Side-chain changes in a nanobody against Leptospira ribosomal protein bS16

Target, small ribosomal subunit protein bS16 from Leptospira: MVKIRLQRTGAKNNPHYRVVAADARSPRDGKFIDILGHYHPAEVKSQTVLDKEKILGWLSKGAQPTGTVLNLIKHEGIWAEYKQSLKK

Starting nanobody (VHH), numbered sequentially along the chain: QVQLVETGGGLVQPGGSLRLSCAASGFSFYLYEMGWARQVPGKGLEWVSYIDYESNTYYQDSVKGRFTISRDNAKSTVYLQMNSLKPEDTAVYYCATALDFRGGSPEFDSWGQGTQVTVSS

The predicted pose of the binder on its target:
């Protein structure tokens, strides 16, 4: 099963996250299948970069976002677009 | 799947210059940190340079000021401009994707096939 989850990166005291597709059995901060975005929560001006097309593709294949990732993709409008695609 | 193809290696005299290119495909290149490592005869594998997804650049001390890494996201390509080459720079140079770069030196995940650089009179 594939998860869409955060992987912690970045320098000490300035954490950054990759949004990744990864096998559910892989360690959270270990090997991944693909990078789908970046998330910098500690910036004064928060920066979220998401590849919408890649995320929608993984969701359509049954990938499960973690709670934190789900909040990010809802905030960026990607979840609403995914749910709309299911109604067709 | 990640595919990386290096080109631009060759034979050059000391003090000369070479530009390496790494063509990437099979992944969302613009979201990845990328780098170069080299296999030096008798010394093993060592990192050379890496560039993050925002184009910030990092160099091993022995190449700082002589080598320049860059990327072109539109072409999914990483470059390494090597100036003031020394015999010590003779190696097989590999392009790679970064797995971890938090510890001050990068750890690489996927690799290209390598390109030979030879610096000799």
């Amino acid at each position: 099963m594939v998860k869409i989850r955060l992987q912690r990166t970045g320098a000490k005291n300035n954490p950054h996250y990759r949004v990744v597709a990864a096998d559910a059995r892989s360690p959270r901060d270990g090997k991944f299948i693909d990078i789908l975005g970046h998330y910098h929560p500690a910036e004064v001006k928060s920066q979220t970069v998401l590849d919408k097309e890649k995320i929608l593709g993984w969701l359509s294949k049954g990938a499960q976002p973690t709670g934190t990732v789900l909040n990010l993709i809802k905030h960026e409008g990607i979840w609403a677009e995914y749910k709309q695609s299911l109604k067709k | 799947q990640v595919q990386l193809v290096e080109t631009g290696g060759g034979l050059v005299q000391p003090g000369g210059s070479l530009r390496l290119s790494c063509a990437a495909s099979g992944f969302s290149f613009y979201l990845y940190e990328m780098g170069w490592a080299r296999q030096v005869p008798g010394k093993g594998l060592e990192w050379v340079s890496y560039i993050d997804y925002e184009s910030n650049t990092y160099y091993q001390d022995s190449v700082k000021g002589r080598f320049t890494i860059s990327r072109d996201n539109a072409k999914s390509t990483v470059y390494l401009q090597m100036n003031s080459l020394k015999p010590e720079d003779t190696a097989v140079y590999y392009c790679a994707t970064a797995l971890d770069f938090r510890g001050g030196s990068p750890e690489f995940d996927s690799w290209g096939q390598g390109t030979q650089v030879t610096v000799s009179s």

All structures here were computed, and each effect on binding reflects how a prediction rated the interface, not a measurement.

With E54R in place in CDR2, the target was predicted to be engaged better than by the starting nanobody. The glutamate had made no stable contact, whereas the arginine lay against target H40, hydrogen-bonded to it and formed a salt bridge with target E43. A positive charge near that acidic loop residue probably outweighed the loss of packing between binder R102 and target T9 and G10. This design became the parent, the best so far and the base for further changes.

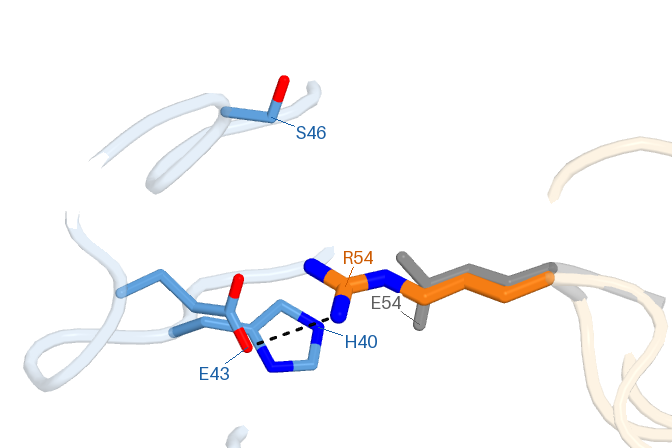
E54R near target H40, E43 and S46, with the old side chain in gray, the new one in orange and target residues in blue. Here and below, any dashes link polar atoms that lie close in one sampled model; some don't hold up in repeat predictions, and the text doesn't count them.

Versus the parent, Y53L in CDR2 was predicted to bind far worse. The tyrosine had packed against target H38 and H40 and hydrogen-bonded to H40. With leucine, the nanobody could not be placed reliably on the target. Leucine has neither a flat ring nor a hydroxyl, so it probably made a poor partner for the two histidines.

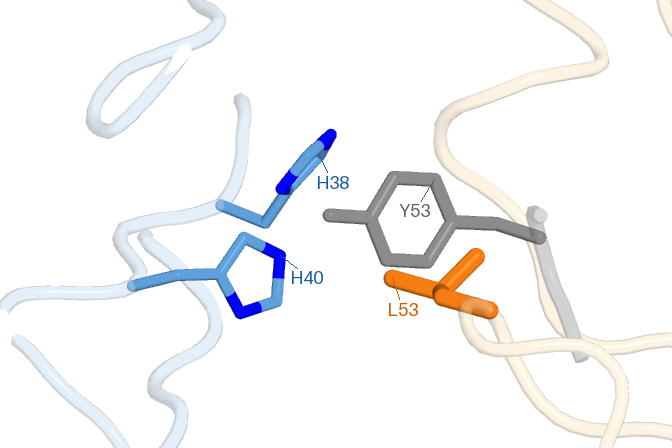
Y53L beside target H38 and H40.

Introduced into CDR1, E33Q was a setback for predicted binding. The glutamate had formed a salt bridge with target R18, while the similarly sized but neutral glutamine only grazed R18 and H38. Binder D100 took up a salt bridge with R18, and binder D109 lost one with target K31. The rearrangement apparently did not make up for removing the charge at position 33.

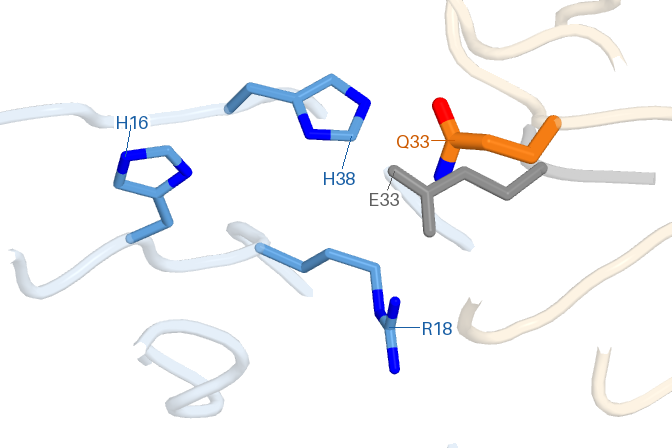
E33Q with target H16, R18 and H38.

Against the target, the S28T form was predicted to perform better than the parent. The CDR1 serine had hydrogen-bonded to target D51. Threonine instead made hydrogen bonds with target D34, one involving backbone, and packed against target K54 in a helix. Its extra methyl group may have added packing while steering the hydroxyl toward a new partner. The parent now carried S28T/E54R.

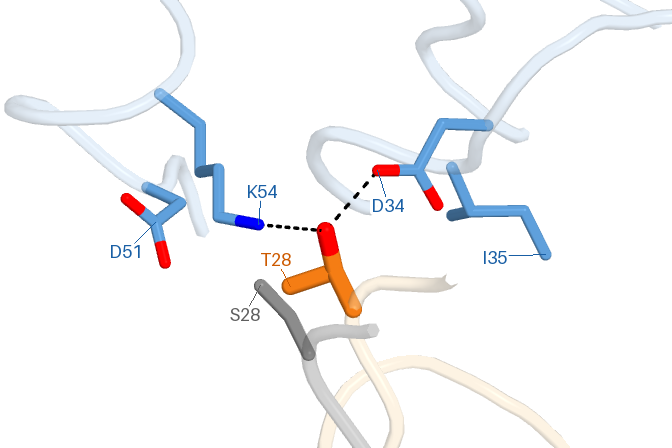
S28T among target D34, I35, D51 and K54.

With T28L in place, modelled engagement of the target was much poorer than the parent's. No dependable complex emerged to compare with the threonine's bonds to target D34 and packing on K54. Leucine is larger and has no hydroxyl, which likely suited this charged patch poorly.

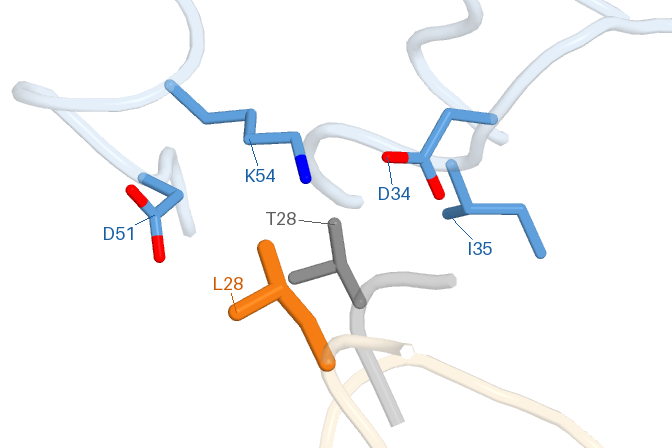
T28L with target D34, I35, D51 and K54.

Compared with the parent, T28M was also expected to bind far worse, and its position on the target was uncertain. Methionine is unbranched and more flexible than leucine, but it cannot reproduce the threonine's side-chain hydrogen bond to target D34. Flexibility did not seem to compensate for added length and lost polarity.

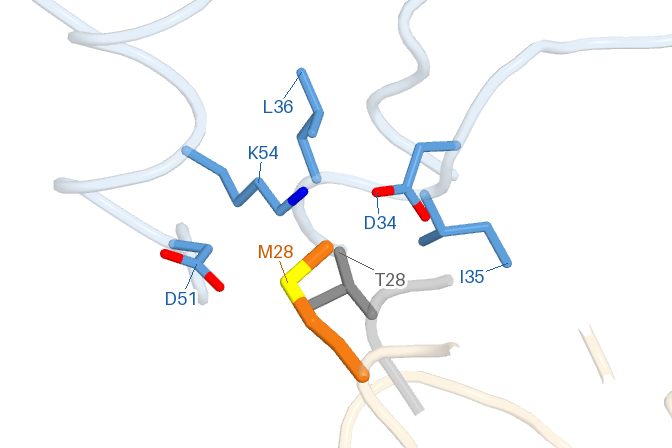
T28M near target D34, L36, D51 and K54.

In CDR2, Y53R was a large setback for computed binding. The parent's tyrosine packed on target H38 and hydrogen-bonded to H40, while the arginine design had no trustworthy binding geometry. Arginine can stack and donate hydrogen bonds, but a flexible, charged chain was apparently no substitute for the rigid ring.

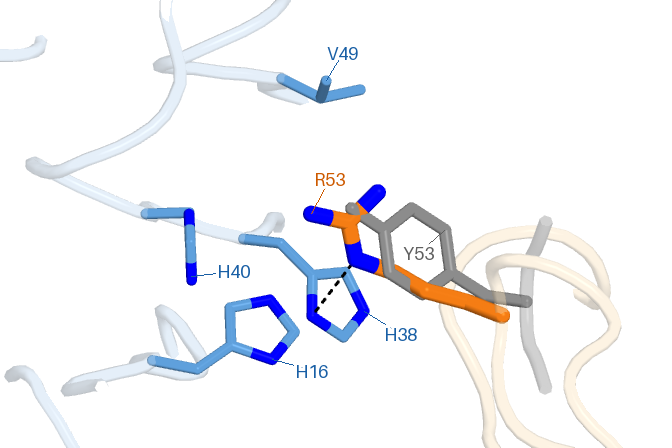
Y53R with target H16, H38, H40 and V49.

The L99V form, changed in CDR3, performed far below the parent in the prediction. Like leucine, valine kept a backbone hydrogen bond with target R18 and packed on target F32, so the local contacts did not explain the drop. The differences lay in CDR1, where binder T28 traded its bonds to target D34 for one to D51, and binder Y30 lost its bond to D51. The shorter, beta-branched side chain may have shifted how the whole nanobody sat.

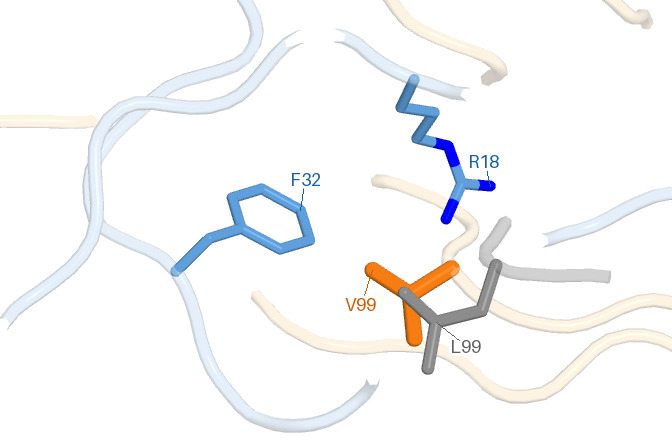
L99V beside target R18 and F32.

With R54L in place, the target was predicted to be held far less well than by the parent. The arginine's packing on target H40 and salt bridge to E43 gave way to a glancing contact with S46. Since both leucine and the original glutamate fared worse than arginine, reach and positive charge probably mattered here.

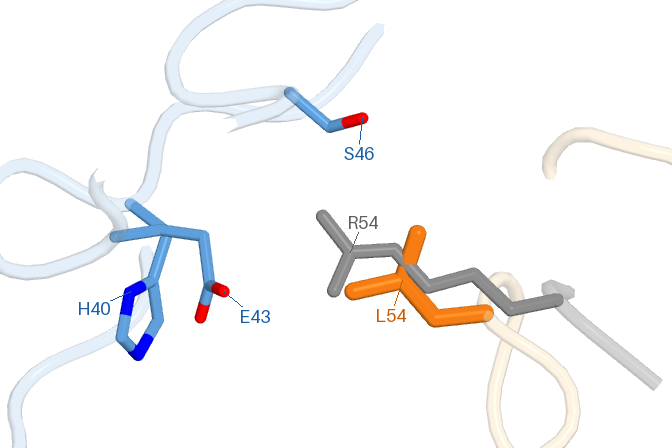
R54L near target H40, E43 and S46.

Relative to the parent, T28R was modelled as a far weaker binder. Arginine might in principle have paired with target D34 or D51, but no reliable arrangement replaced the threonine's contacts with D34 and K54. Its length, perhaps along with repulsion from target K54, may have cancelled any attraction to the acids.

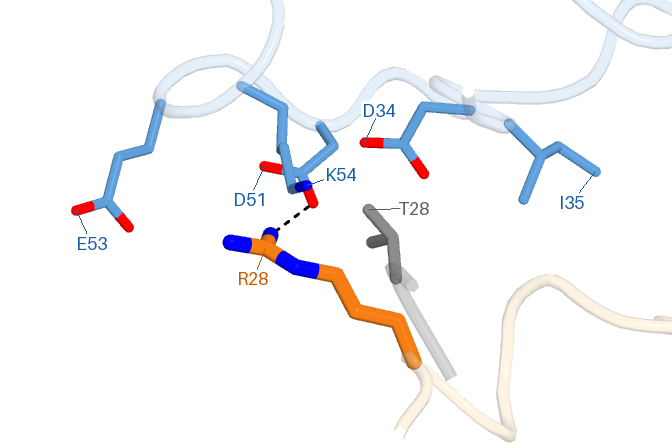
T28R among target D34, D51, E53 and K54.

Placed in CDR1, Y32K sharply reduced predicted binding. The tyrosine had packed on target F32 and I35 and hydrogen-bonded to D34 and the backbone of I35. Lysine lost these contacts and brought a positive charge close to target R18. Binder T28 gained packing and a hydrogen bond at target I35, but binder R54 no longer packed on H40, nor binder L99 on target F32. Losing the tyrosine seemed to unsettle all three loops, and charge repulsion may have added to the cost.

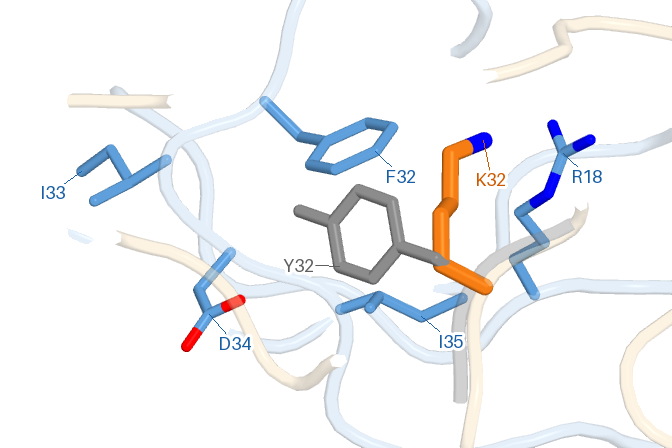
Y32K with target R18, F32, D34 and I35.

Against the target, the L31W form was computed to perform far worse than the parent. This CDR1 leucine had lain along the target strand at I35, L36, G37 and H38, with a backbone hydrogen bond to H38. The tryptophan design could not be positioned with confidence. Its double ring was probably too bulky for a spot where the two backbones came so close.

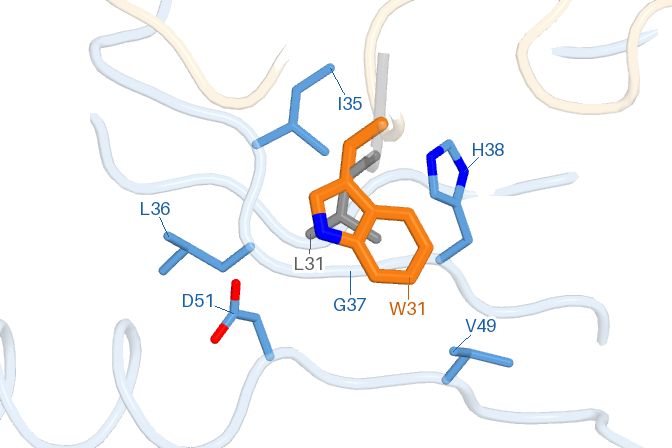
L31W along target I35, L36, G37 and H38.

With Y32F in place, predicted engagement fell far below the parent's. The phenylalanine still packed against target F32 and I35, as well as D34, but the hydrogen bonds to D34 and the I35 backbone were gone. Because only a hydroxyl had been removed, the result suggested that these bonds were central to the tyrosine's contribution.

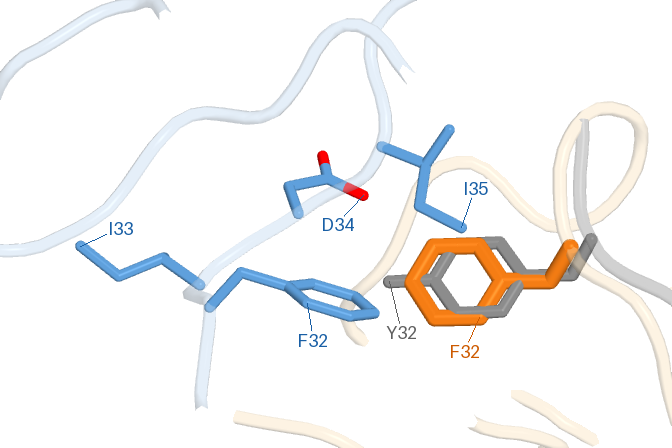
Y32F against target F32, D34 and I35.

Versus the parent, T28F was predicted to bind much more weakly, with no well-defined placement on the target. A large nonpolar ring had replaced the small side chain that bonded to target D34 and packed on K54. Together with leucine, methionine and arginine, it pointed to a need for a compact residue with a hydroxyl.

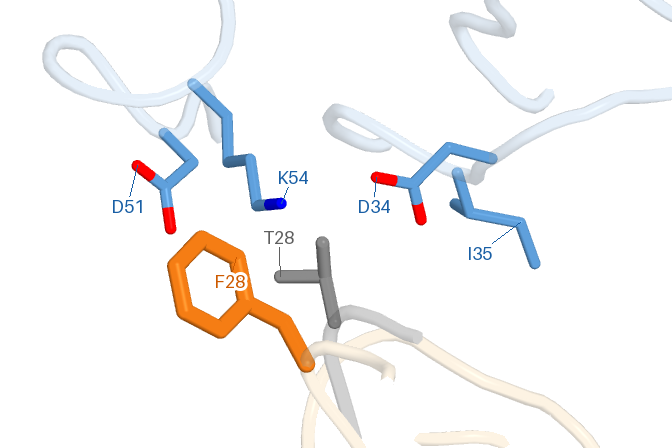
T28F near target D34, I35, D51 and K54.

Introduced into the nanobody, Y53D was a major loss for modelled binding and left the arrangement of the complex unresolved. Aspartate can hydrogen-bond to histidine, but it was probably too short to reach target H40 as the tyrosine had, and it offered no ring to lay on H38.

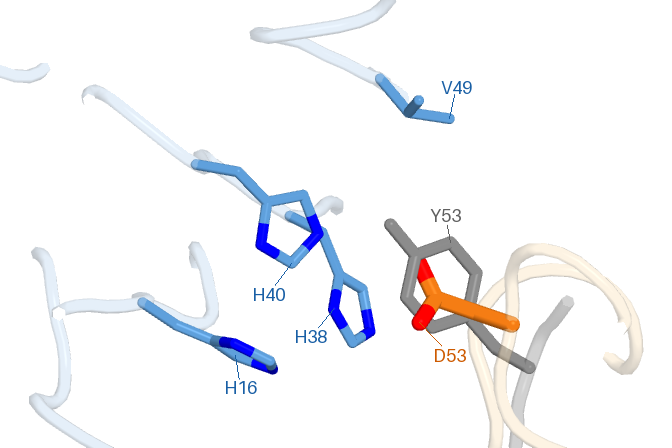
Y53D with target H16, H38, H40 and V49.

The Y32W form performed far worse than the parent in the computation and gave no credible bound structure. Tryptophan is aromatic and can donate a hydrogen bond, but it is wider than tyrosine and carries its donor elsewhere. It likely could not combine packing on target F32 and I35 with the bonds to D34 and the I35 backbone.

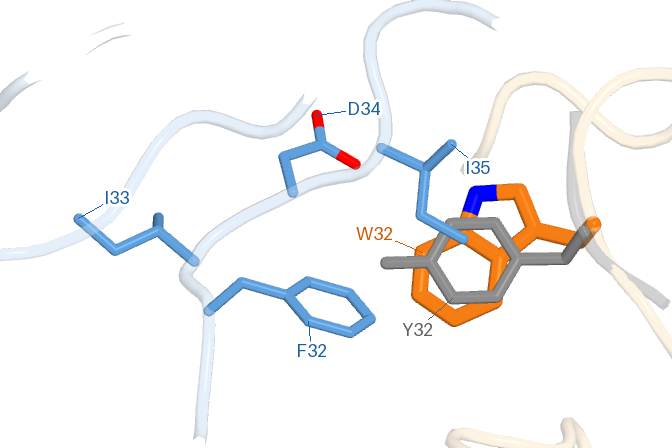
Y32W beside target F32, D34 and I35.

With Y32E in place, the target was expected to be engaged far more poorly, and again the nanobody found no reliable position. Glutamate removed the ring that packed on target F32 and I35 and would have put an acid near D34. With both charges faring badly, the common cause was probably the loss of the tyrosine's shape and hydroxyl.

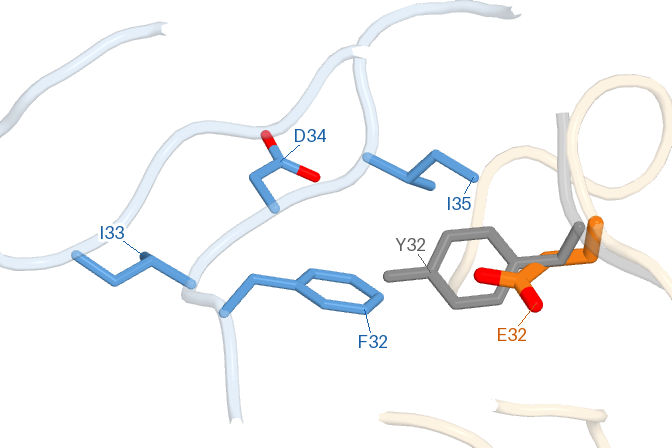
Y32E near target F32, D34 and I35.

Compared with the parent, E33D was predicted to bind better. In this parent, the glutamate no longer held its earlier salt bridge with target R18 or any other stable contact, and the aspartate made none either, so the contacts did not account for the gain. Given the earlier E33Q result, a negative charge may have been useful here, perhaps more so on a shorter side chain. The change was kept, giving the parent S28T/E33D/E54R.

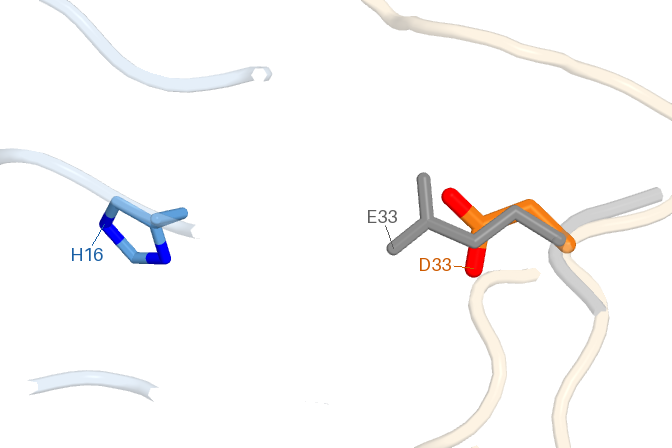
E33D near target H16.

Introduced into this parent, Y53F was a setback for predicted binding. Phenylalanine kept the packing on target H38 but lost the hydrogen bond to H40, and neighboring binder R54 lost its salt bridge with target E43. The decline was milder than those with leucine, arginine or aspartate in earlier parents. This suggested that the ring did much of the work, while the hydroxyl helped hold CDR2 against the target loop.

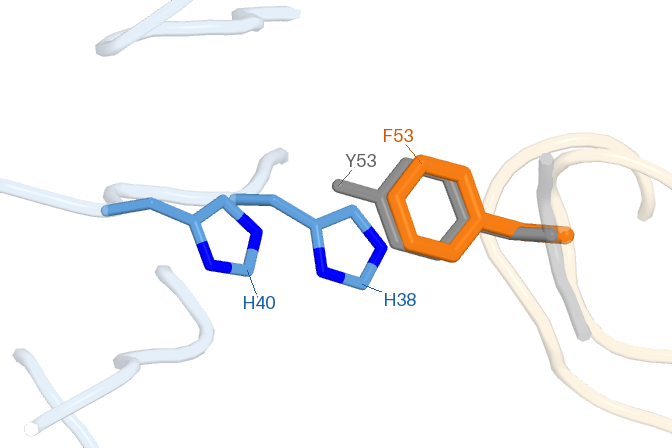
Y53F beside target H38 and H40.

The best design overall was S28T/E33D/E54R. It was predicted to bind far better than the starting nanobody, and its interface was modelled with confidence.

Final sequence: QVQLVETGGGLVQPGGSLRLSCAASGFTFYLYDMGWARQVPGKGLEWVSYIDYRSNTYYQDSVKGRFTISRDNAKSTVYLQMNSLKPEDTAVYYCATALDFRGGSPEFDSWGQGTQVTVSS

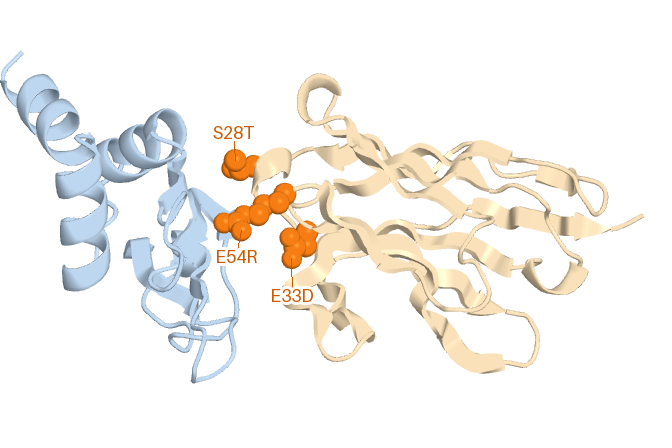
The final complex, with the target in pale blue, the nanobody in pale orange and the side chains changed by S28T/E33D/E54R as orange spheres.

The predictions favored a binder that lays CDR1 closely along target residues F32 to H38. Binder position 32 needed tyrosine, with its ring on target F32 and I35 and its hydrogen bonds to D34 and the I35 backbone. Leucine at binder position 31 fitted against the strand, where tryptophan was not tolerated. Position 28 was best served by threonine, small and polar, which in the final design hydrogen-bonded to target D34 and K54. Binder Y30 packed on and hydrogen-bonded to target D51, though it was never varied. Position 33 favored an acid, preferably aspartate, without a contact to explain the preference.

In CDR2, the predictions favored tyrosine at position 53 to pack on target H38 and bond to H40, followed by arginine at 54 to lie against H40 and pair with E43. In CDR3, leucine at 99, packed on target F32 and backbone-bonded to R18, was strongly preferred to valine. The changes to avoid were added bulk at binder positions 28 and 31, loss of the ring or hydroxyl at 32 and 53, neutral replacements for the charges at 33 and 54, and shortening at 99.